The starting design was an 83-residue minibinder that lay with its second and third helices against a largely helical surface of its target, a cytoplasmic protein from Bacillales. All structures and binding outcomes described here were predicted by computation, and none came from an assay.

Target sequence: MQYNDQMKNRVKRVEGQVRALLRMMEEEKDCKDLVAQMSAARNALDRTIGLVVSTNLEHCVREQITKGEGTEELIQEAVNLLVKSR

Starting design: SEIRRRLEDFLRDVEGMTLEERLREGGRILNKMIKSILEAGGPEAQSKWNRLFAAYRLFIVGAMGDDDADMKEALRQKLEIVN

Computed backbone of the complex, before any changes:
């Protein structure tokens, strides 16, 4: 699959968030502050998972429609992937 | 229209669902809307595809990030465009 700049930029932001977590640990920040930032990084990556899967699904569904083929299994696979990622 | 009504019903029906239930219900609605666009056909089909997948993508991204309020607002804006 080709990954677009929006997807890569979201991953780059998560990379920065993870690096900031290491600095917070070195600075001995309060545990609640650290966990809040960990939760933010996790949510940003989860949104990226959603973007990647839904964008790939659109591409696959459009191809199947062009071929006159069914799309129900593609959608089920995408939903199962999203569910399993949690 | 049919698409707008189905999206409005969907937004109402997913209120209070778990994440897994929302993701599965979103897939079911996507399946139904794909069938509706294929059956109707016509010159506007491509625009309907673009709007459908834009709305679905916003719903999935919001659901995965637990951003229900932002997701519902983004979908309302897409509803104005779809019809």
């Amino acid at each position: 699959m080709q990954y677009n700049d929006q997807m890569k930029n979201r991953v780059k932001r998560v990379e920065g968030q993870v690096r900031a977590l290491l600095r917070m640990m070195e600075e001995e920040k309060d545990c609640k502050d650290l966990v809040a930032q960990m939760s933010a990084a996790r949510n940003a990556l989860d949104r990226t998972i959603g973007l990647v899967v839904s964008t790939n699904l659109e591409h696959c569904v459009r191809e199947q429609i062009t071929k006159g083929e069914g799309t129900e299994e593609l959608i089920q696979e995408a939903v199962n992937l999203l569910v399993k990622s949690r | 229209s049919e698409i707008r009504r189905r999206l409005e019903d969907f937004l109402r029906d997913v209120e209070g669902m778990t994440l897994e239930e929302r993701l599965r219900e979103g897939g079911r609605i996507l399946n139904k809307m794909i069938k509706s666009i294929l059956e109707a056909g016509g010159p506007e089909a491509q625009s309907k595809w673009n709007r459908l997948f834009a709305a679905y993508r916003l719903f999935i991204v919001g659901a995965m990030g637990d951003d229900d309020a932002d997701m519902k607002e983004a979908l309302r804006q897409k509803l104005e465009i779809v019809n």

The binder's second helix ran along the target from Glu72 to Arg86. Its third helix covered the stretch from target Asp46 to Ile65 and also reached Leu82 and Arg86. Each trial modified the best design so far, termed the template.

Trial 1 combined K35P in the second helix with N50D in the third. Lys35 had formed a salt bridge with target Glu72, and Asn50 a hydrogen bond with target Arg62. In the prediction, the pair rendered the binder stickier, and both substitutions were kept. Pro35 made no lasting contact, while Asp50 formed a salt bridge with Arg62 despite the like charge of target Glu58 nearby. That bridge may have helped, but neither substitution was tested alone.

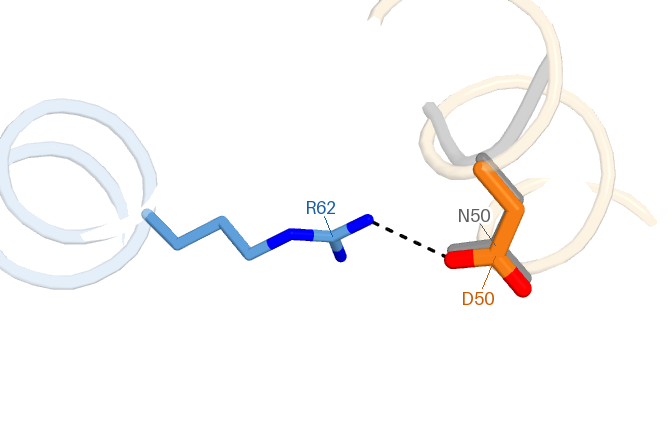
N50D beside target Arg62, with the old side chain gray, the new one orange and the target residue blue. Only one of the repeated predictions is pictured each time, with dashes for its possible hydrogen bonds; the description keeps to bonds found in a majority of the models.

Trial 2 paired N31Q in the second helix with D67I in the loop after the third. Asn31 had rested on target Ile75, and Asp67 had formed a salt bridge with target Arg47. With these modifications, predicted affinity fell sharply. Gln31 hydrogen-bonded to target Thr71 and touched Glu72 and Ile75, but Ile67 found no partner. Losing the charge pair plausibly outweighed the added contacts.

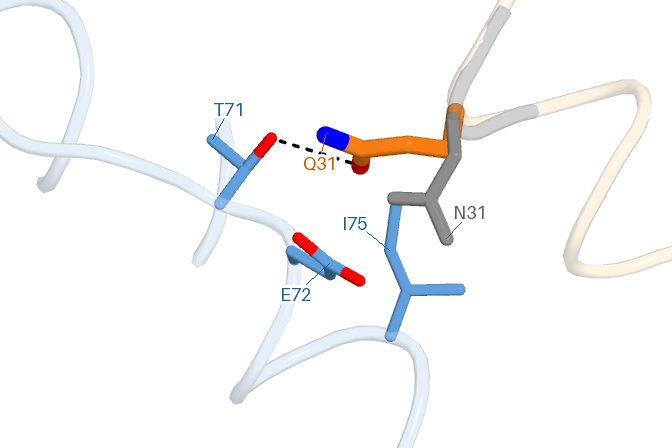
N31Q with target Thr71, Glu72 and Ile75.

Trial 3 made F10L and N31S. Phe10, in the first helix, had no steady contact with the target, whereas Asn31 lay against target Ile75. Once these were introduced, the design became a tighter binder in the model and replaced the template. Leu10 stayed off the interface, and Ser31 hydrogen-bonded to target Glu72. Either that bond or altered packing within the binder could have contributed.

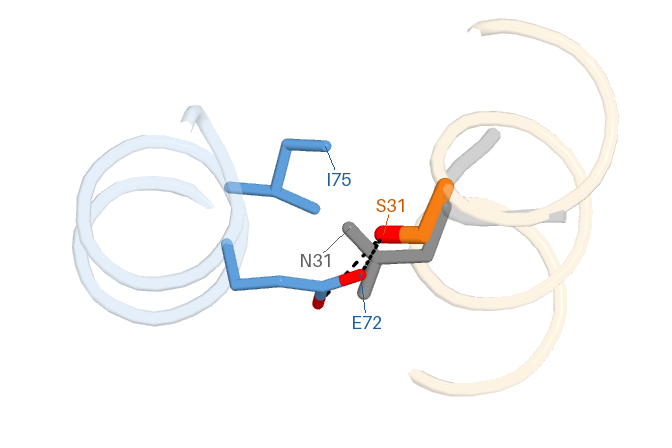
N31S with target Glu72 and Ile75.

Trial 4 introduced G65E at the end of the third helix, where the Gly65 backbone had hydrogen-bonded to target Asn43. The substitution was of interest because it greatly impaired predicted binding. Glu65 formed a salt bridge with target Arg47, but the backbone bond disappeared and binder Met64 left target Ile49. Accommodating a side chain here may have shifted the helix.

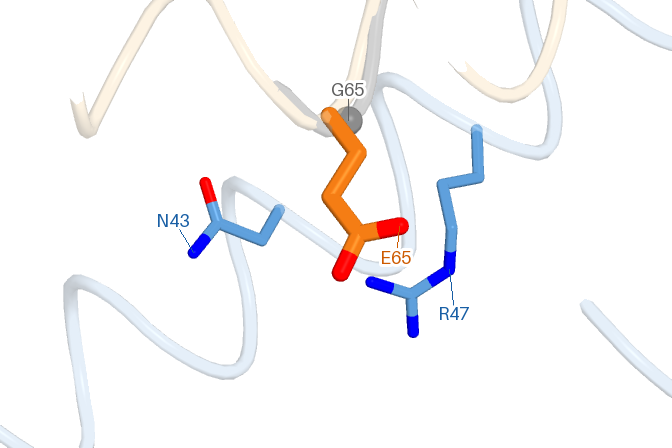
G65E with target Asn43 and Arg47.

Trial 5 combined L23I in the second helix with F53I in the third. Leu23 had touched target Leu82 and Val83, and Phe53 had spanned target Glu58, Val61 and Arg62. The model reported severely impaired binding. Ile23 kept its partners and added target Val79, whereas Ile53 retained only Glu58. The missing aromatic ring was the likelier cause, although the effects were not separated.

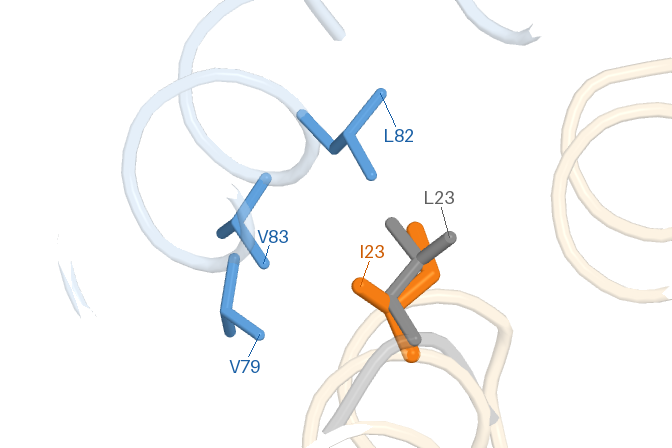
L23I with target Val79, Leu82 and Val83.

Trial 6 tested K32A, at a second-helix lysine with no stable target contact. The substitution made the modelled binder stickier and was carried forward. Ala32 did not engage the target either, so the contacts did not explain the gain. Alanine's preference for helices may have steadied the fold.

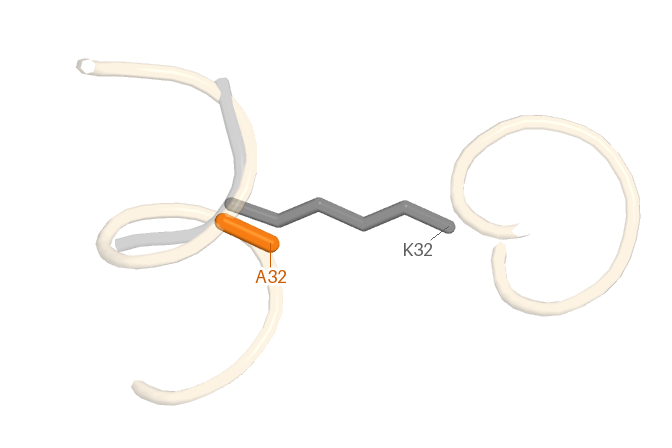
K32A, with no target residue close enough to be drawn.

Trial 7 introduced I60K in the third helix, where Ile60 had nestled against target Gly50, Ser54 and Leu82. With this change, computed affinity dropped steeply. The variant could not be placed reliably on the target, probably because a charge was poorly tolerated in this close, largely nonpolar site.

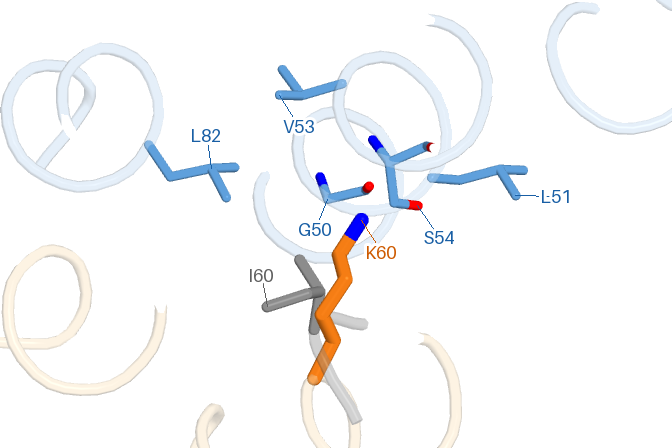
I60K laid onto the earlier design's pose, with target Gly50, Leu51, Val53, Ser54 and Leu82.

Trial 8 changed the same isoleucine through I60H and added M64W. Met64, a helical turn away, had lain among target Asp46, Ile49, Leu82 and Arg86. Once both were in place, the design was predicted to be a much weaker binder. His60 held no steady contact, and Trp64 lay against target Arg47 instead. The rigid rings apparently did not fit where the aliphatic chains had, though their separate costs were unknown.

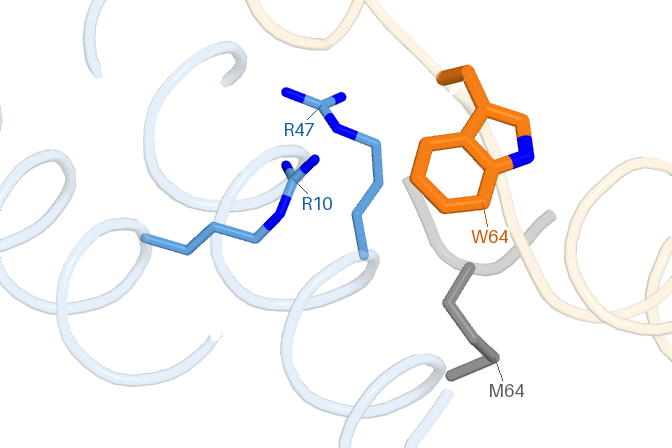
M64W with target Arg10 and Arg47, the old binder laid onto the new pose.

Trial 9 paired G27A with D70N. Gly27, in the second helix, had only grazed target Ile75 and Val79, and Asp70, in the fourth, had no regular target partner. The pair was notable for scarcely moving predicted binding, and it was not adopted. Ala27 brushed the same residues and Asn70 remained unengaged, suggesting that both positions were peripheral enough to accept modest changes.

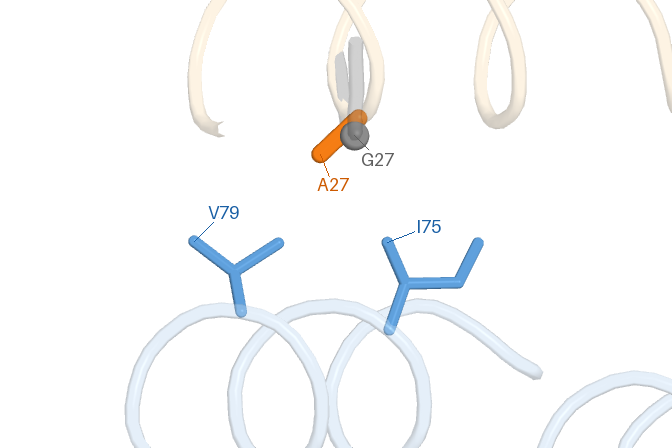
G27A with target Ile75 and Val79.

Trial 10 made S31T and I34V in the second helix. In the current template, Ser31 only brushed target Glu72 and Ile75, while Ile34 skimmed target Val61, Ile65, Thr71 and Ile75. The model returned essentially unaltered binding, and the template stood. Thr31 settled against Glu72, and Val34 no longer reached Ile75. These light contacts probably contributed little.

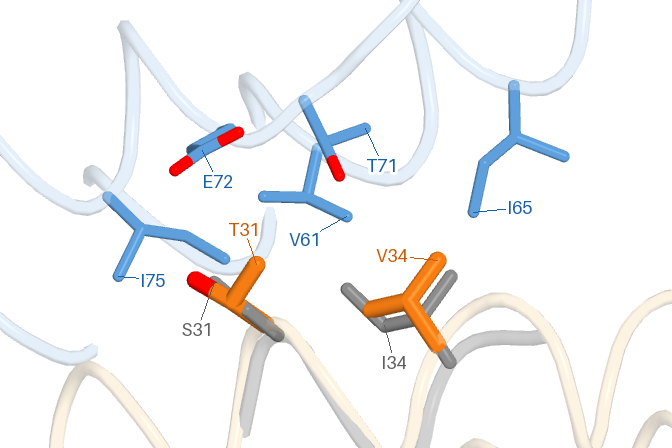
I34V and S31T with target Val61, Ile65, Thr71, Glu72 and Ile75.

Trial 11 introduced L23K, replacing the leucine that rested on target Leu82 and Val83. The substitution left the binder far less sticky in the prediction. No dependable bound arrangement emerged, consistent with the cost of pressing a charged group onto a hydrophobic patch.

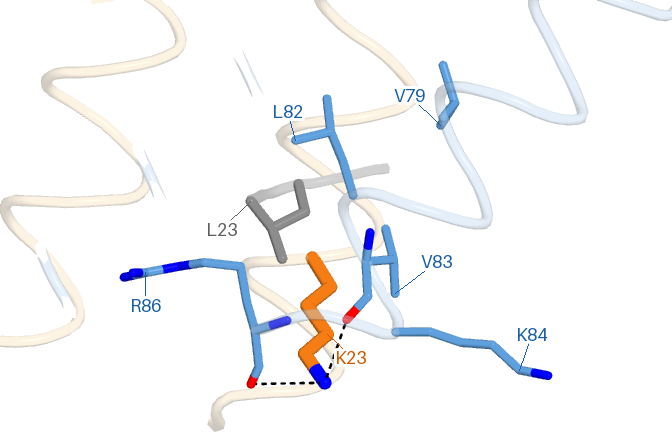
L23K with target Val79, Leu82, Val83, Lys84 and Arg86.

Trial 12 tested D67W, at the loop aspartate that paired with target Arg47. When the binder was modified in this way, its expected affinity fell markedly. Trp67 made no persistent contact, and the bond from binder Gly65 to target Asn43 was lost, as in trial 2. Both trials suggested that the salt bridge helped to seat this end of the binder.

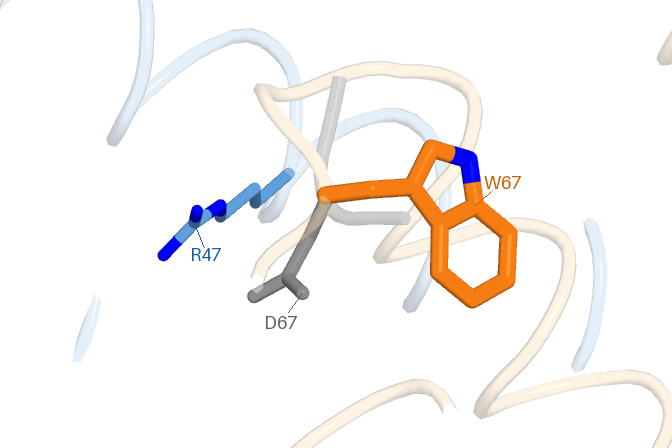
D67W with target Arg47.

Trial 13 introduced D50Y. Asp50 had bridged to target Arg62 while lying near target Glu58. With tyrosine installed, the modelled binder was neither appreciably tighter nor weaker, and the aspartate was retained. Tyr50 had no steady partner, but binder Trp49 gained contact with target Val61 and Arg62. This packing, with relief of the repulsion from Glu58, may have offset the lost bridge.

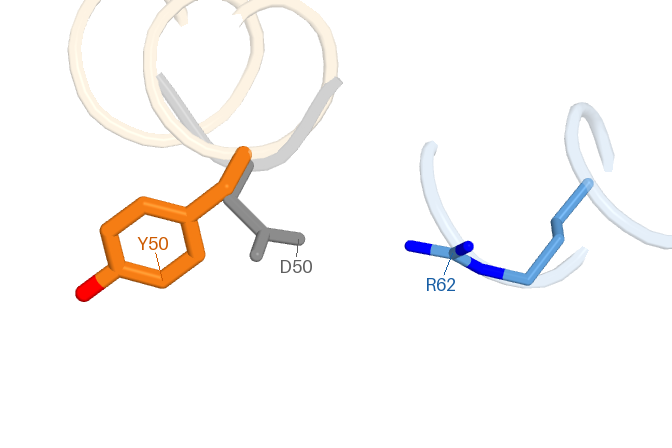
D50Y with target Arg62.

Trial 14 combined S31A with F53L. Ser31 had lightly touched target Glu72 and Ile75, and Phe53 had covered target Glu58, Val61 and Arg62. The pair merited attention because it strongly impaired computed binding. Ala31 kept the same faint contacts, but Leu53 reached only Glu58, and packing loosened further along the third helix. As in trial 5, this pointed to a need for the ring without isolating it.

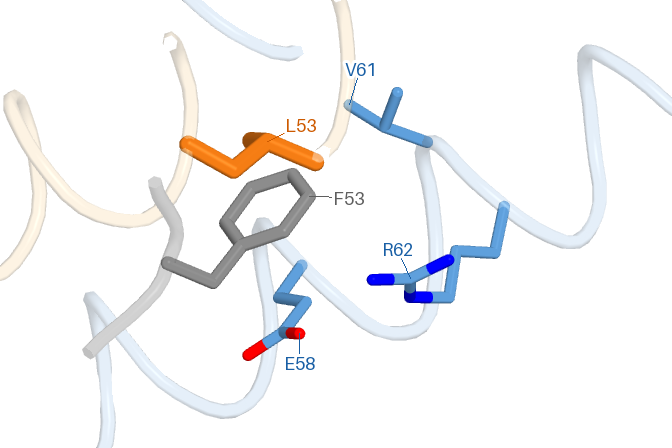
F53L with target Glu58, Val61 and Arg62.

Trial 15 paired R24I with M64N. Arg24, in the second helix, had leaned on target Val79 and hydrogen-bonded to Asn80, while Met64 had sat among target Asp46, Ile49, Leu82 and Arg86. The model indicated greatly impaired binding. It gave no trustworthy placement from which to read contacts. Losing the hydrogen bond, putting a short polar residue in the methionine's place, or both could have been responsible.

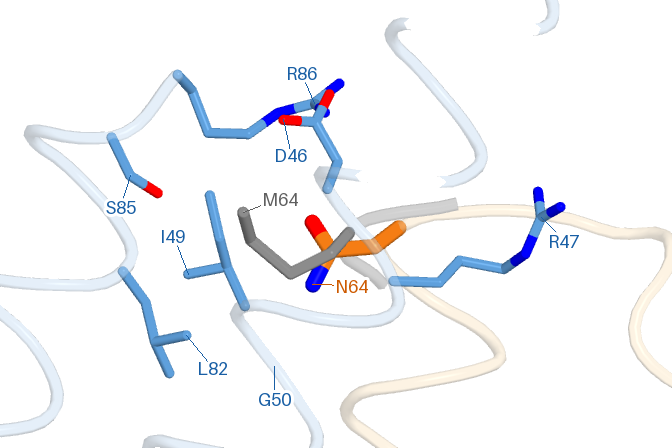
M64N with target Asp46, Arg47, Ile49, Gly50, Leu82, Ser85 and Arg86.

Trial 16 made I60V and D70S. Ile60 had contacted target Gly50, Ser54 and Leu82, while Asp70 lay outside the interface. The substitutions left the binder about as sticky as before in the prediction, and neither was kept. Val60 preserved the isoleucine's contacts and Ser70 made none. Unlike lysine or histidine, valine presumably supplied the compact nonpolar shape that suited this site.

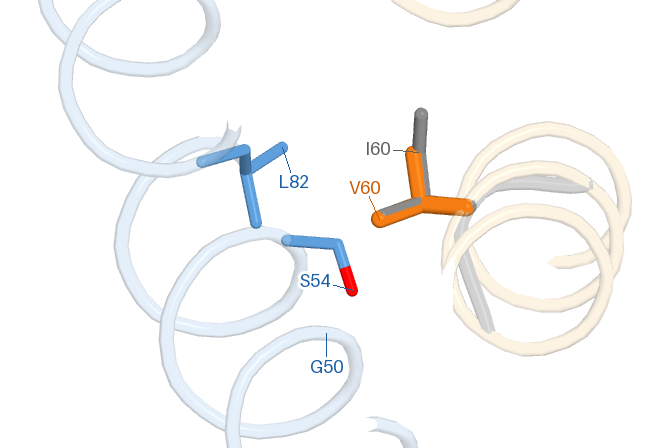
I60V with target Gly50, Ser54 and Leu82.

Trial 17 combined S31Y with D50E. Ser31 had grazed target Glu72 and Ile75, and Asp50 had paired with target Arg62. With these changes, predicted affinity fell substantially. Tyr31 pressed against Glu72 and Ile75, whereas Glu50 hardly reached Arg62, and binder Phe53 lost contact with that arginine. Either larger side chain could have disturbed the seating of the helices.

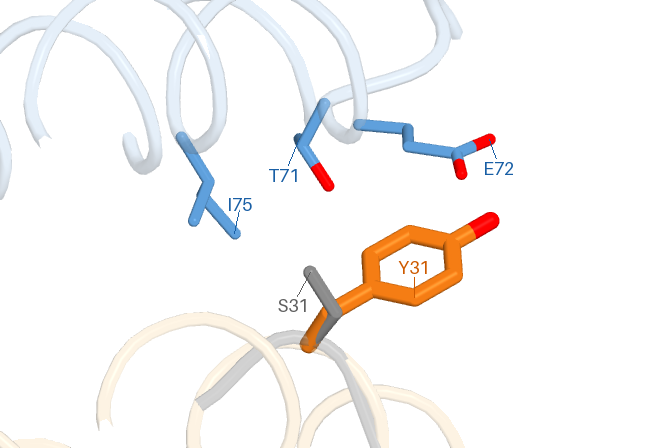
S31Y with target Thr71, Glu72 and Ile75.

The best design overall was the template from trial 6, carrying F10L, N31S, K32A, K35P and N50D. It was predicted to bind far better than the starting design, and its interface was modelled with confidence.

Final design: SEIRRRLEDLLRDVEGMTLEERLREGGRILSAMIPSILEAGGPEAQSKWDRLFAAYRLFIVGAMGDDDADMKEALRQKLEIVN

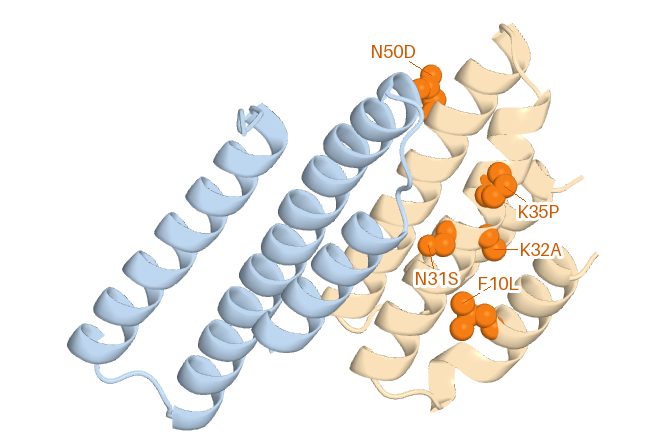
The final complex, with the target pale blue, the binder pale orange and the side chains that differ from the start as orange spheres.

Taken together, the predictions favored a nonpolar interface core with polar anchors at its edge. The core called for a hydrophobic residue such as binder Leu23 against target Leu82 and Val83, and isoleucine or valine at position 60 against target Gly50, Ser54 and Leu82. Paired substitutions also supported keeping the aromatic Phe53 across target Glu58, Val61 and Arg62, and the flexible Met64 beside target Ile49 and Leu82. At the edge, the predictions favored Gly65 for its backbone bond to target Asn43, the acidic Asp67 for target Arg47 and, less certainly, Arg24 for target Asn80.

The predictions disfavored lysine at binder positions 23 and 60, hydrophobic replacements for Asp67, and variants with rings at 60 and 64 or a smaller aliphatic residue at 53. Positions 27, 31, 34, 50 and 70 accepted some variation, although not tyrosine at 31 together with glutamate at 50. The predicted gains all came from substitutions around or away from the core that left its residues in place.